# Editing a minibinder against a TetR family regulator

A single phenylalanine stands out in this patch of a TetR family transcriptional regulator from Actinomycetes. It lies among valines and leucines, in a hydrophobic surface bordered by charged residues, many of them acidic. Facing it is a minibinder of 64 residues. All structures and binding effects here are computed predictions, not measurements.

Target sequence: MTPPTPSDPETPRRRLDARRNQERVIAAARELFTEQGLQVTVPQVAERAGVGRATVYRSYPSKEDLIVAVVQRQFQELEQRIRAALDGADAYREWCSFVPDLFERLASDRVLADAFFEGRLVPAARILALIGQLLVAARASGGIRPDAGELDIRVILCGAVRQLIVFDERDPAVWRRYADLVLNALRP

Starting binder: SPEEDEDRLFATQLRLFLRRYDAYGRLRSGEMTRAQFEARLARVDATYRAGLAENERLAAEAAQ

Co-folded model of the target and the binder:
Amino acid sequence: MTPPTPSDPETPRRRLDARRNQERVIAAARELFTEQGLQVTVPQVAERAGVGRATVYRSYPSKEDLIVAVVQRQFQELEQRIRAALDGADAYREWCSFVPDLFERLASDRVLADAFFEGRLVPAARILALIGQLLVAARASGGIRPDAGELDIRVILCGAVRQLIVFDERDPAVWRRYADLVLNALRP
Amino acid sequence: SPEEDEDRLFATQLRLFLRRYDAYGRLRSGEMTRAQFEARLARVDATYRAGLAENERLAAEAAQ
């Protein structure tokens, strides 16, 4: 007596399992890159993810492929975060939450921070445009000075981030302080 | 699809960025000499130019 041959219902579950494995690998890689930078190895990622090394290499044939997938996912998540904020009921509250969240993310992920400002990547430009839309929406609610605009995003917000990166600032408290200063500068 | 094309372009841009980023890190750490660094950046730039030329060729073929 042998077990029955796998049926069509098992194929969809295997695709879901493969997708879940890829998500675990991305999450594990993201954690390790935050902890150790680019010196992370594929075996370390596989171990953290609880996924076999061969499975990782099938999805990401090289460490470079894995890093690209992680950074691409982080840009996608940042864009989704801003779009969700734009859909929120209180644009000023969303603005006040977003700016510190952005600074905290960039403080903890130097590869993401450097990618955001090096090379003028197309998704980075789109993210900056969305940040400007959130500023305009927040301004309409009365919590932001009426003369604030896109130039202030580029000079004040991006200027602060770029200088913290140039100074190789690693202290999260310093990044939080400048997020707060950016918010204060744009109050009415 | 246009969205898949944008994702592929972004992945290409990220690969080129990461290769420059790695080269800068190795230069700072002393794992790479200035001459090796400049050679690496020249290869990355050549790869970018080749990719642009291929994209232009494919766009021209699609327009025929």
């Amino acid at each position: 007596m042998t077990p029955p041959t796998p049926s069509d219902p098992e194929t969809p579950r295997r695709r879901l399992d493969a997708r879940r494995n890829q998500e675990r690998v991305i999450a594990a890689a993201r954690e390790l890159f935050t902890e150790q930078g680019l010196q992370v190895t594929v075996p370390q990622v596989a171990e953290r993810a609880g996924v076999g090394r061969a499975t990782v290499y099938r999805s990401y044939p090289s460490k470079e492929d894995l890093i690209v997938a992680v950074v691409q996912r982080q840009f996608q998540e940042l864009e989704q975060r801003i779009r969700a904020a734009l859909d929120g009921a209180d644009a000023y509250r969303e603005w006040c939450s977003f700016v510190p969240d952005l600074f905290e993310r960039l403080a903890s992920d130097r590869v993401l921070a450097d990618a955001f400002f090096e090379g003028r990547l197309v998704p980075a430009a789109r993210i900056l445009a969305l940040i400007g839309q959130l500023l305009v929406a927040a301004r309409a609610s009365g919590g932001i000075r009426p003369d604030a605009g896109e130039l202030d995003i580029r000079v004040i917000l991006c200027g602060a981030v770029r200088q913290l990166i140039v100074f190789d600032e690693r202290d999260p408290a310093v990044w939080r302080r400048y997020a707060d200063l950016v918010l204060n500068a744009l109050r009415p | 699809s246009p969205e898949e094309d944008e994702d592929r372009l972004f992945a290409t841009q990220l690969r080129l960025f990461l290769r420059r980023y790695d080269a800068y890190g190795r230069l700072r750490s002393g794992e790479m000499t200035r001459a090796q660094f400049e050679a690496r950046l020249a290869r990355v730039d050549a790869t970018y130019r080749a990719g642009l030329a291929e994209n232009e060729r494919l766009a021209a073929e699609a327009a025929q």

The binder meets the target with its first helix. Its F10 rests against that phenylalanine, target F75, and its L14, F17, L18 and Y21 continue the stripe of contacts. Each candidate is made from the reference, meaning the best design so far, and compared with it.

## F17R

Problem: Is predicted binding worse or better with F17R?

Solution: Worse. Binder F17 lays its ring against target D114, A115 and E118, whereas the arginine variant has no reliable placement. Two nearby acids might seem to invite a positive charge, but the ring's packing probably matters more. F17 stays.

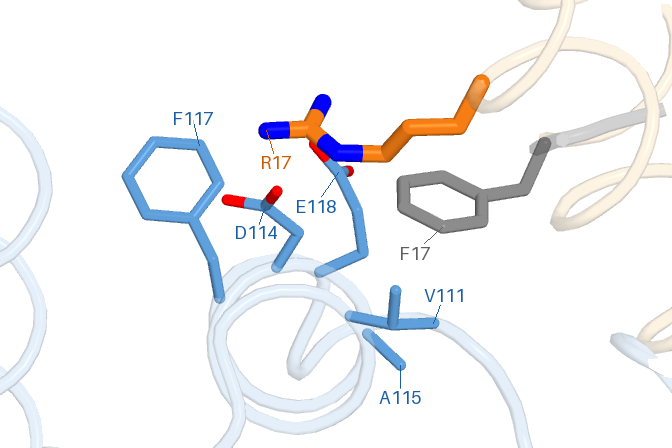
F17R, with the old side chain gray, the new one orange, and target residues including D114, A115 and E118 blue. Only one of the repeated predictions is pictured each time, with dashes for its possible hydrogen bonds; the description keeps to bonds found in a majority of the models.

## L14P

Problem: Up, down or flat: modelled binding after L14P?

Solution: Down. Binder L14 nestles against target V68, V71 and Q72; with proline, the binding geometry becomes uncertain. Proline cannot donate a backbone hydrogen bond and likely distorts the helix. The reference stands.

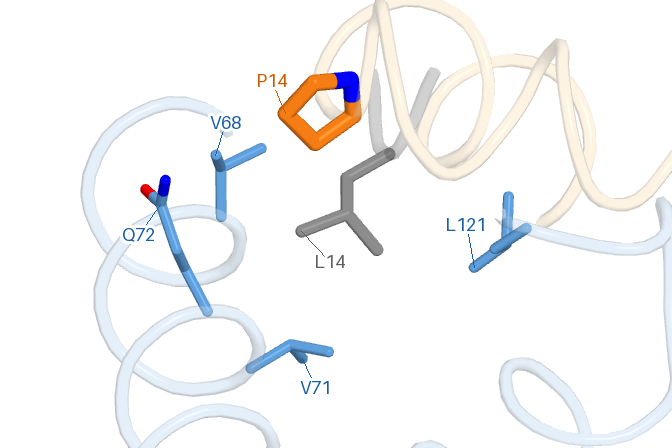
L14P laid onto the earlier design's pose, beside target V68, V71, Q72 and L121.

## D7N

Problem: At a best estimate, does D7N strengthen, weaken or preserve binding?

Solution: It preserves it, by this prediction. Both residues make a backbone hydrogen bond with target Q72, so the negative charge appears dispensable. A tie leaves the reference unchanged.

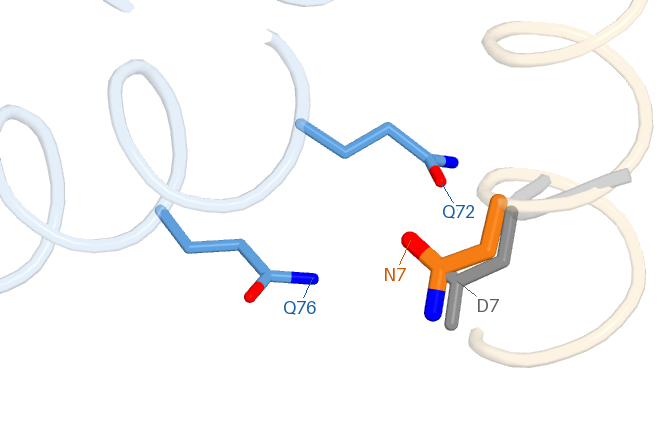
D7N with target Q72 and Q76.

## R15N

Problem: Could you tell me whether R15N improves affinity for the target?

Solution: No, predicted affinity is steady. Binder R15 forms salt bridges with target E64 and D65, while asparagine only grazes D65 and V68. Binder Q13 also loses its packing against target L121. Those bridges apparently add little net benefit, though R15 stays.

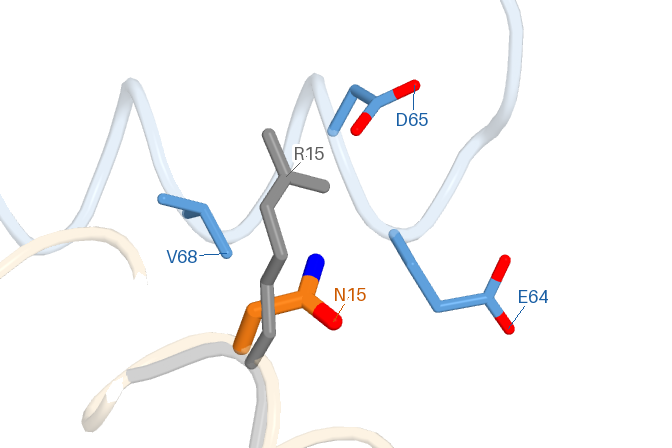
R15N with target E64, D65 and V68.

## R15P

Problem: Gain, loss or no change from R15P?

Solution: A predicted loss, with no dependable bound arrangement. Since asparagine gives up the salt bridges to target E64 and D65 harmlessly, the likely trouble is proline's strain on the helix. The edit is dropped.

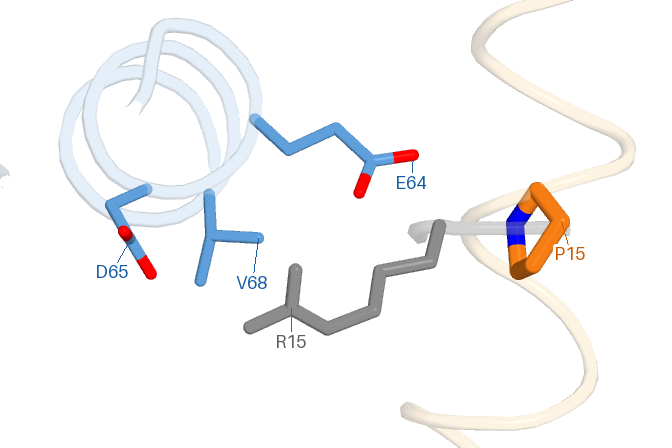
R15P beside target E64, D65 and V68.

## S29G

Problem: Is the S29G candidate a stronger or weaker binder than the reference?

Solution: Neither; it is predicted to be about on par. Neither serine nor glycine keeps in contact with the target, and the starting design remains the reference.

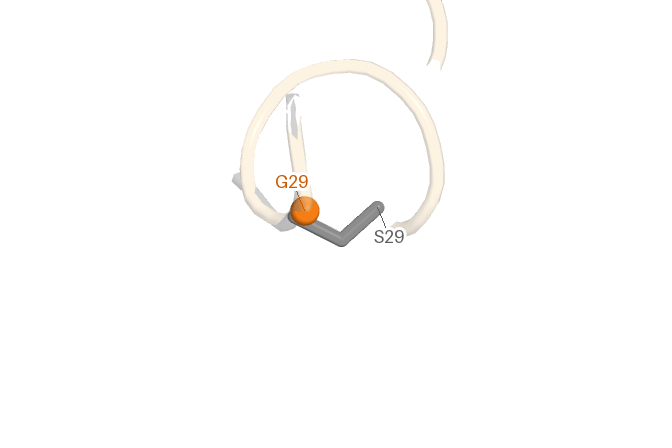
S29G, with no target residue close enough to draw.

## L16R

Problem: Does L16R make predicted binding worse or better?

Solution: Far better. Neither side chain holds a consistent contact in this comparison, although binder F17 gains packing against target G119. The contacts do not explain so large an effect. Perhaps an exposed position simply suits arginine better than greasy leucine. L16R enters the reference.

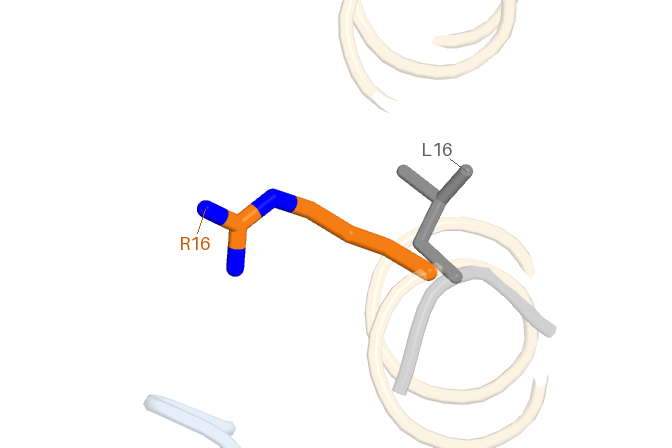
L16R, with no target residue near enough to show.

## Y24R

Problem: Does computed binding go up, go down or stay flat after Y24R?

Solution: Up. Binder Y24 has no lasting partner on the target, while arginine forms a salt bridge with target E118. A long, positive side chain plausibly suits this acidic edge. The reference now carries L16R+Y24R.

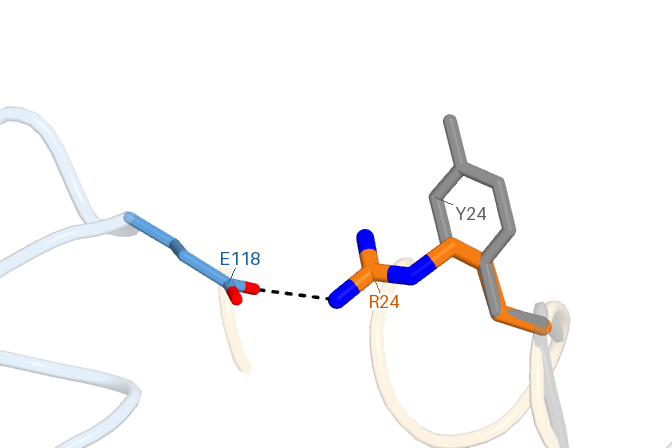
Y24R with target E118.

## L18M

Problem: Would you estimate that L18M strengthens, weakens or preserves binding?

Solution: It weakens it, as modelled. In the reference, L18 leans on target I67. Methionine keeps that contact and also reaches target E64, while binder R19 stops packing against E64. Compact, branched leucine may fit better here, and it stays.

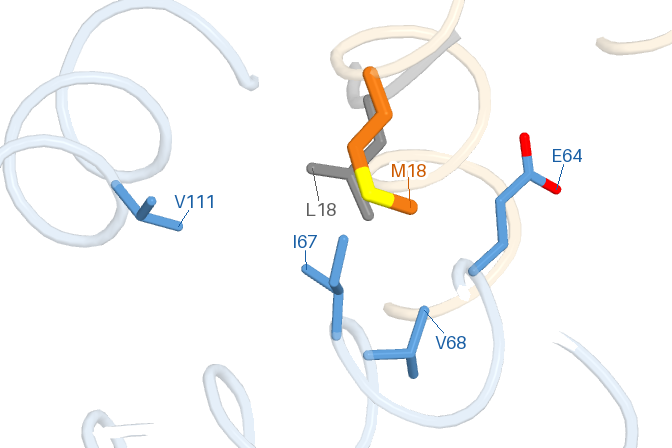
L18M with target E64, I67, V68 and V111.

## R24K

Problem: Does R24K improve this binder's affinity?

Solution: No, computed affinity holds steady. The salt bridge to target E118 dwindles to a glancing touch with lysine. This suggests that positive charge in the neighbourhood matters more than one precise pairing. The reference keeps R24.

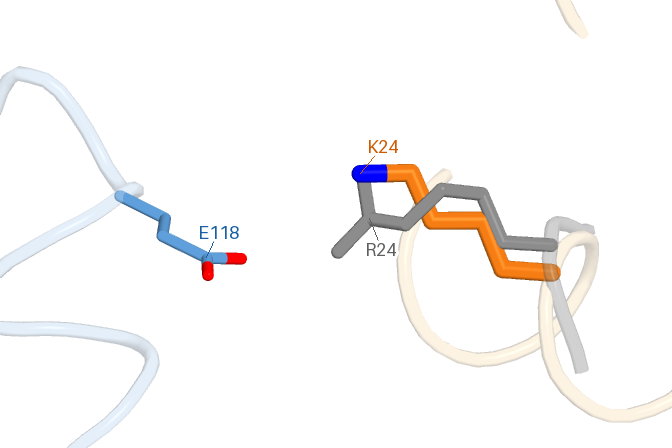
R24K beside target E118.

## Y21R

Problem: Does Y21R bring a gain, a loss or no change?

Solution: No real change is predicted. Binder Y21 sits against target L38 and D114 and hydrogen-bonds to the latter. Arginine replaces this with a salt bridge to D114.

Elsewhere, binder R24 loses its bridge to target E118, but a close approach of like charges in the reference, binder R16 and target R120, also disappears. These changes may roughly cancel. Y21 is retained.

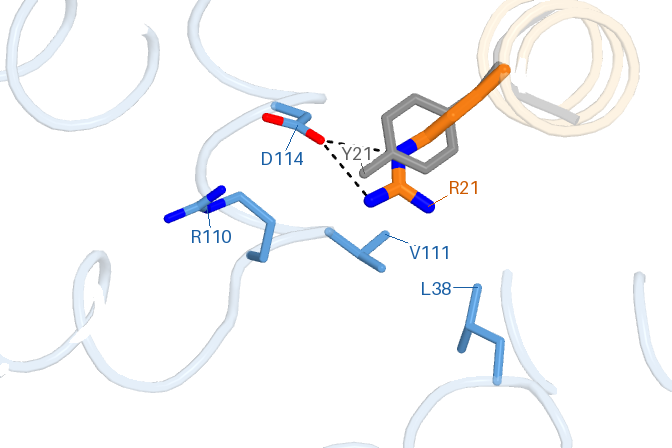
Y21R with target L38, R110, V111 and D114.

## Q13I

Problem: Is the Q13I candidate stronger or weaker than the reference?

Solution: Weaker, by prediction. Binder Q13 touches target L121 and hydrogen-bonds to the backbone of V122. Isoleucine packs against target R120 and L121, but its side chain cannot make that bond.

Binder D7 and F10 gain contacts, while L14, F17 and R24 lose theirs with target L121, G119 and E118, respectively. Glutamine may help hold the helix in position, and the reference keeps it.

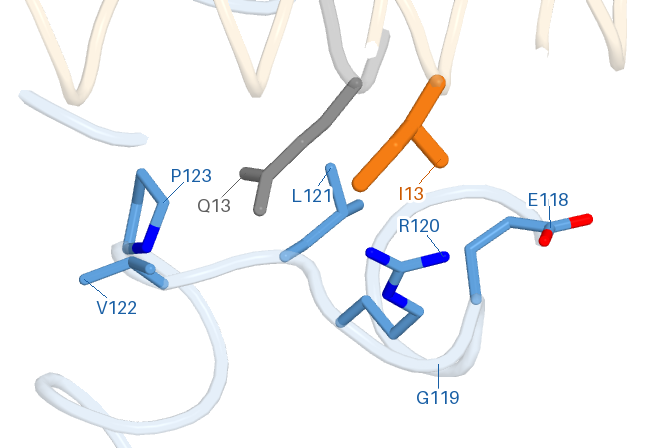
Q13I alongside target residues E118 through P123.

## F17I

Problem: With F17I, is binding expected to be worse or better?

Solution: Worse. The binder's ring covers target D114, A115, E118 and G119, whereas isoleucine merely brushes A115 and L121. Binder Q13 also loses its hydrogen bond, and L14 its contact with target L121. New packing by binder E6, F10 and L18 evidently does not compensate. Hydrophobicity alone seems insufficient here, so F17 remains.

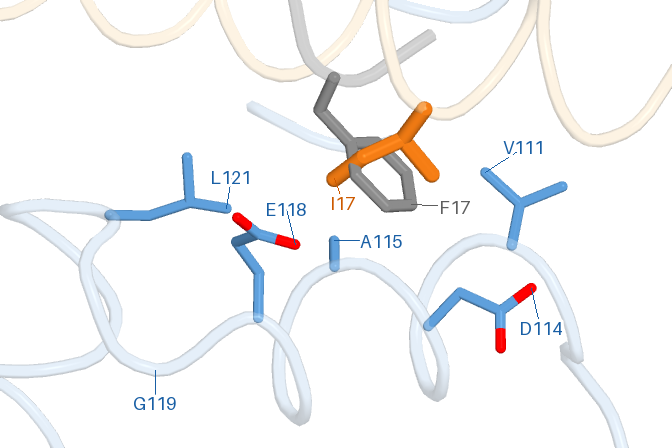
F17I with target residues including D114, A115, E118, G119 and L121.

## L14M

Problem: Up, down or flat: predicted binding after L14M?

Solution: Up. Methionine touches the same target residues as the reference's leucine: V68, V71 and L121. The differences lie nearby. Binder D7 gains a hydrogen bond to target Q72, and binder F10 gains packing against target V68 and V71, while binder R15 and R19 shed some packing.

Flexible methionine may let this part of the helix settle more snugly. L14M joins the reference.

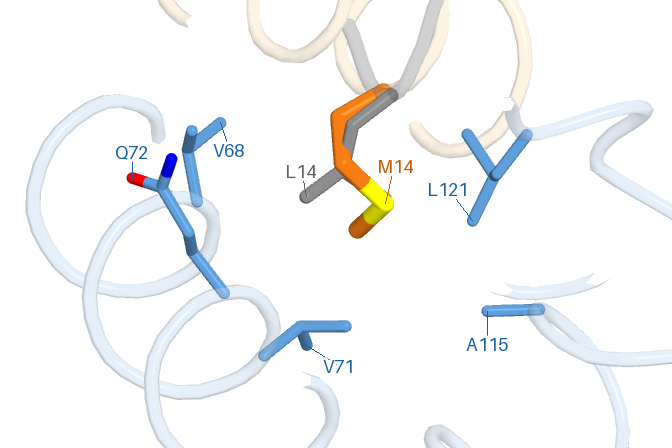
L14M with target V68, V71, Q72, A115 and L121.

## F17P

Problem: Is F17P a gain, a loss or no change?

Solution: A large predicted loss. Of the ring's broad footprint, proline retains only target E118. Binder F10 also parts from target L121, and binder Y21 loses its hydrogen bond to target D114. Lost packing and a disturbed helix probably compound each other. The edit is not kept.

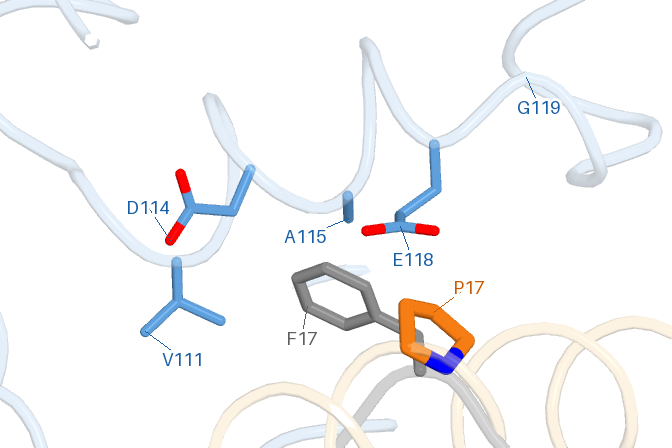
F17P with target V111, D114, A115, E118 and G119.

## The resulting design

The best design overall is L14M+L16R+Y24R. It is predicted to bind far better than the start, and its interface is modelled with confidence.

Final binder: SPEEDEDRLFATQMRRFLRRYDARGRLRSGEMTRAQFEARLARVDATYRAGLAENERLAAEAAQ

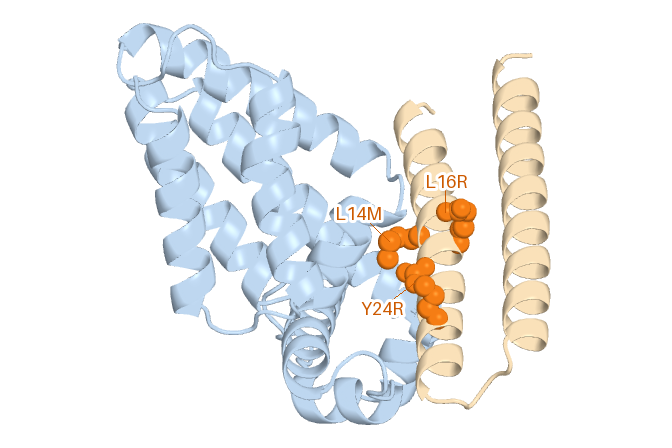
The whole final complex, with the target pale blue, the binder pale orange and the side chains changed by L14M+L16R+Y24R as orange spheres.

## What this target wants from a binder

The predictions favor an unbroken helix with a hydrophobic stripe: binder F10, M14, F17 and L18. Position 17 prefers phenylalanine to every alternative tried, probably for its broad ring. Methionine beats leucine at 14, against target V68, V71 and L121, yet leucine beats methionine at 18, against target I67. F10 packs widely, though no candidate tests it.

Around that stripe, they favor glutamine at binder position 13, bonding to the backbone around target V122, and either tyrosine or arginine at 21 to engage target D114. Arginine or lysine suits position 24, near target E118. Arginine is strongly preferred to leucine at 16, despite lying near target R120, for reasons the contacts leave open. Positions 7, 15 and 29 tolerate D7N, R15N and S29G.

The predictions argue against proline at binder positions 14, 15 and 17, against trading the hydrogen bond at 13 for hydrophobic bulk, and against giving up the ring at 17 for a seemingly complementary charge.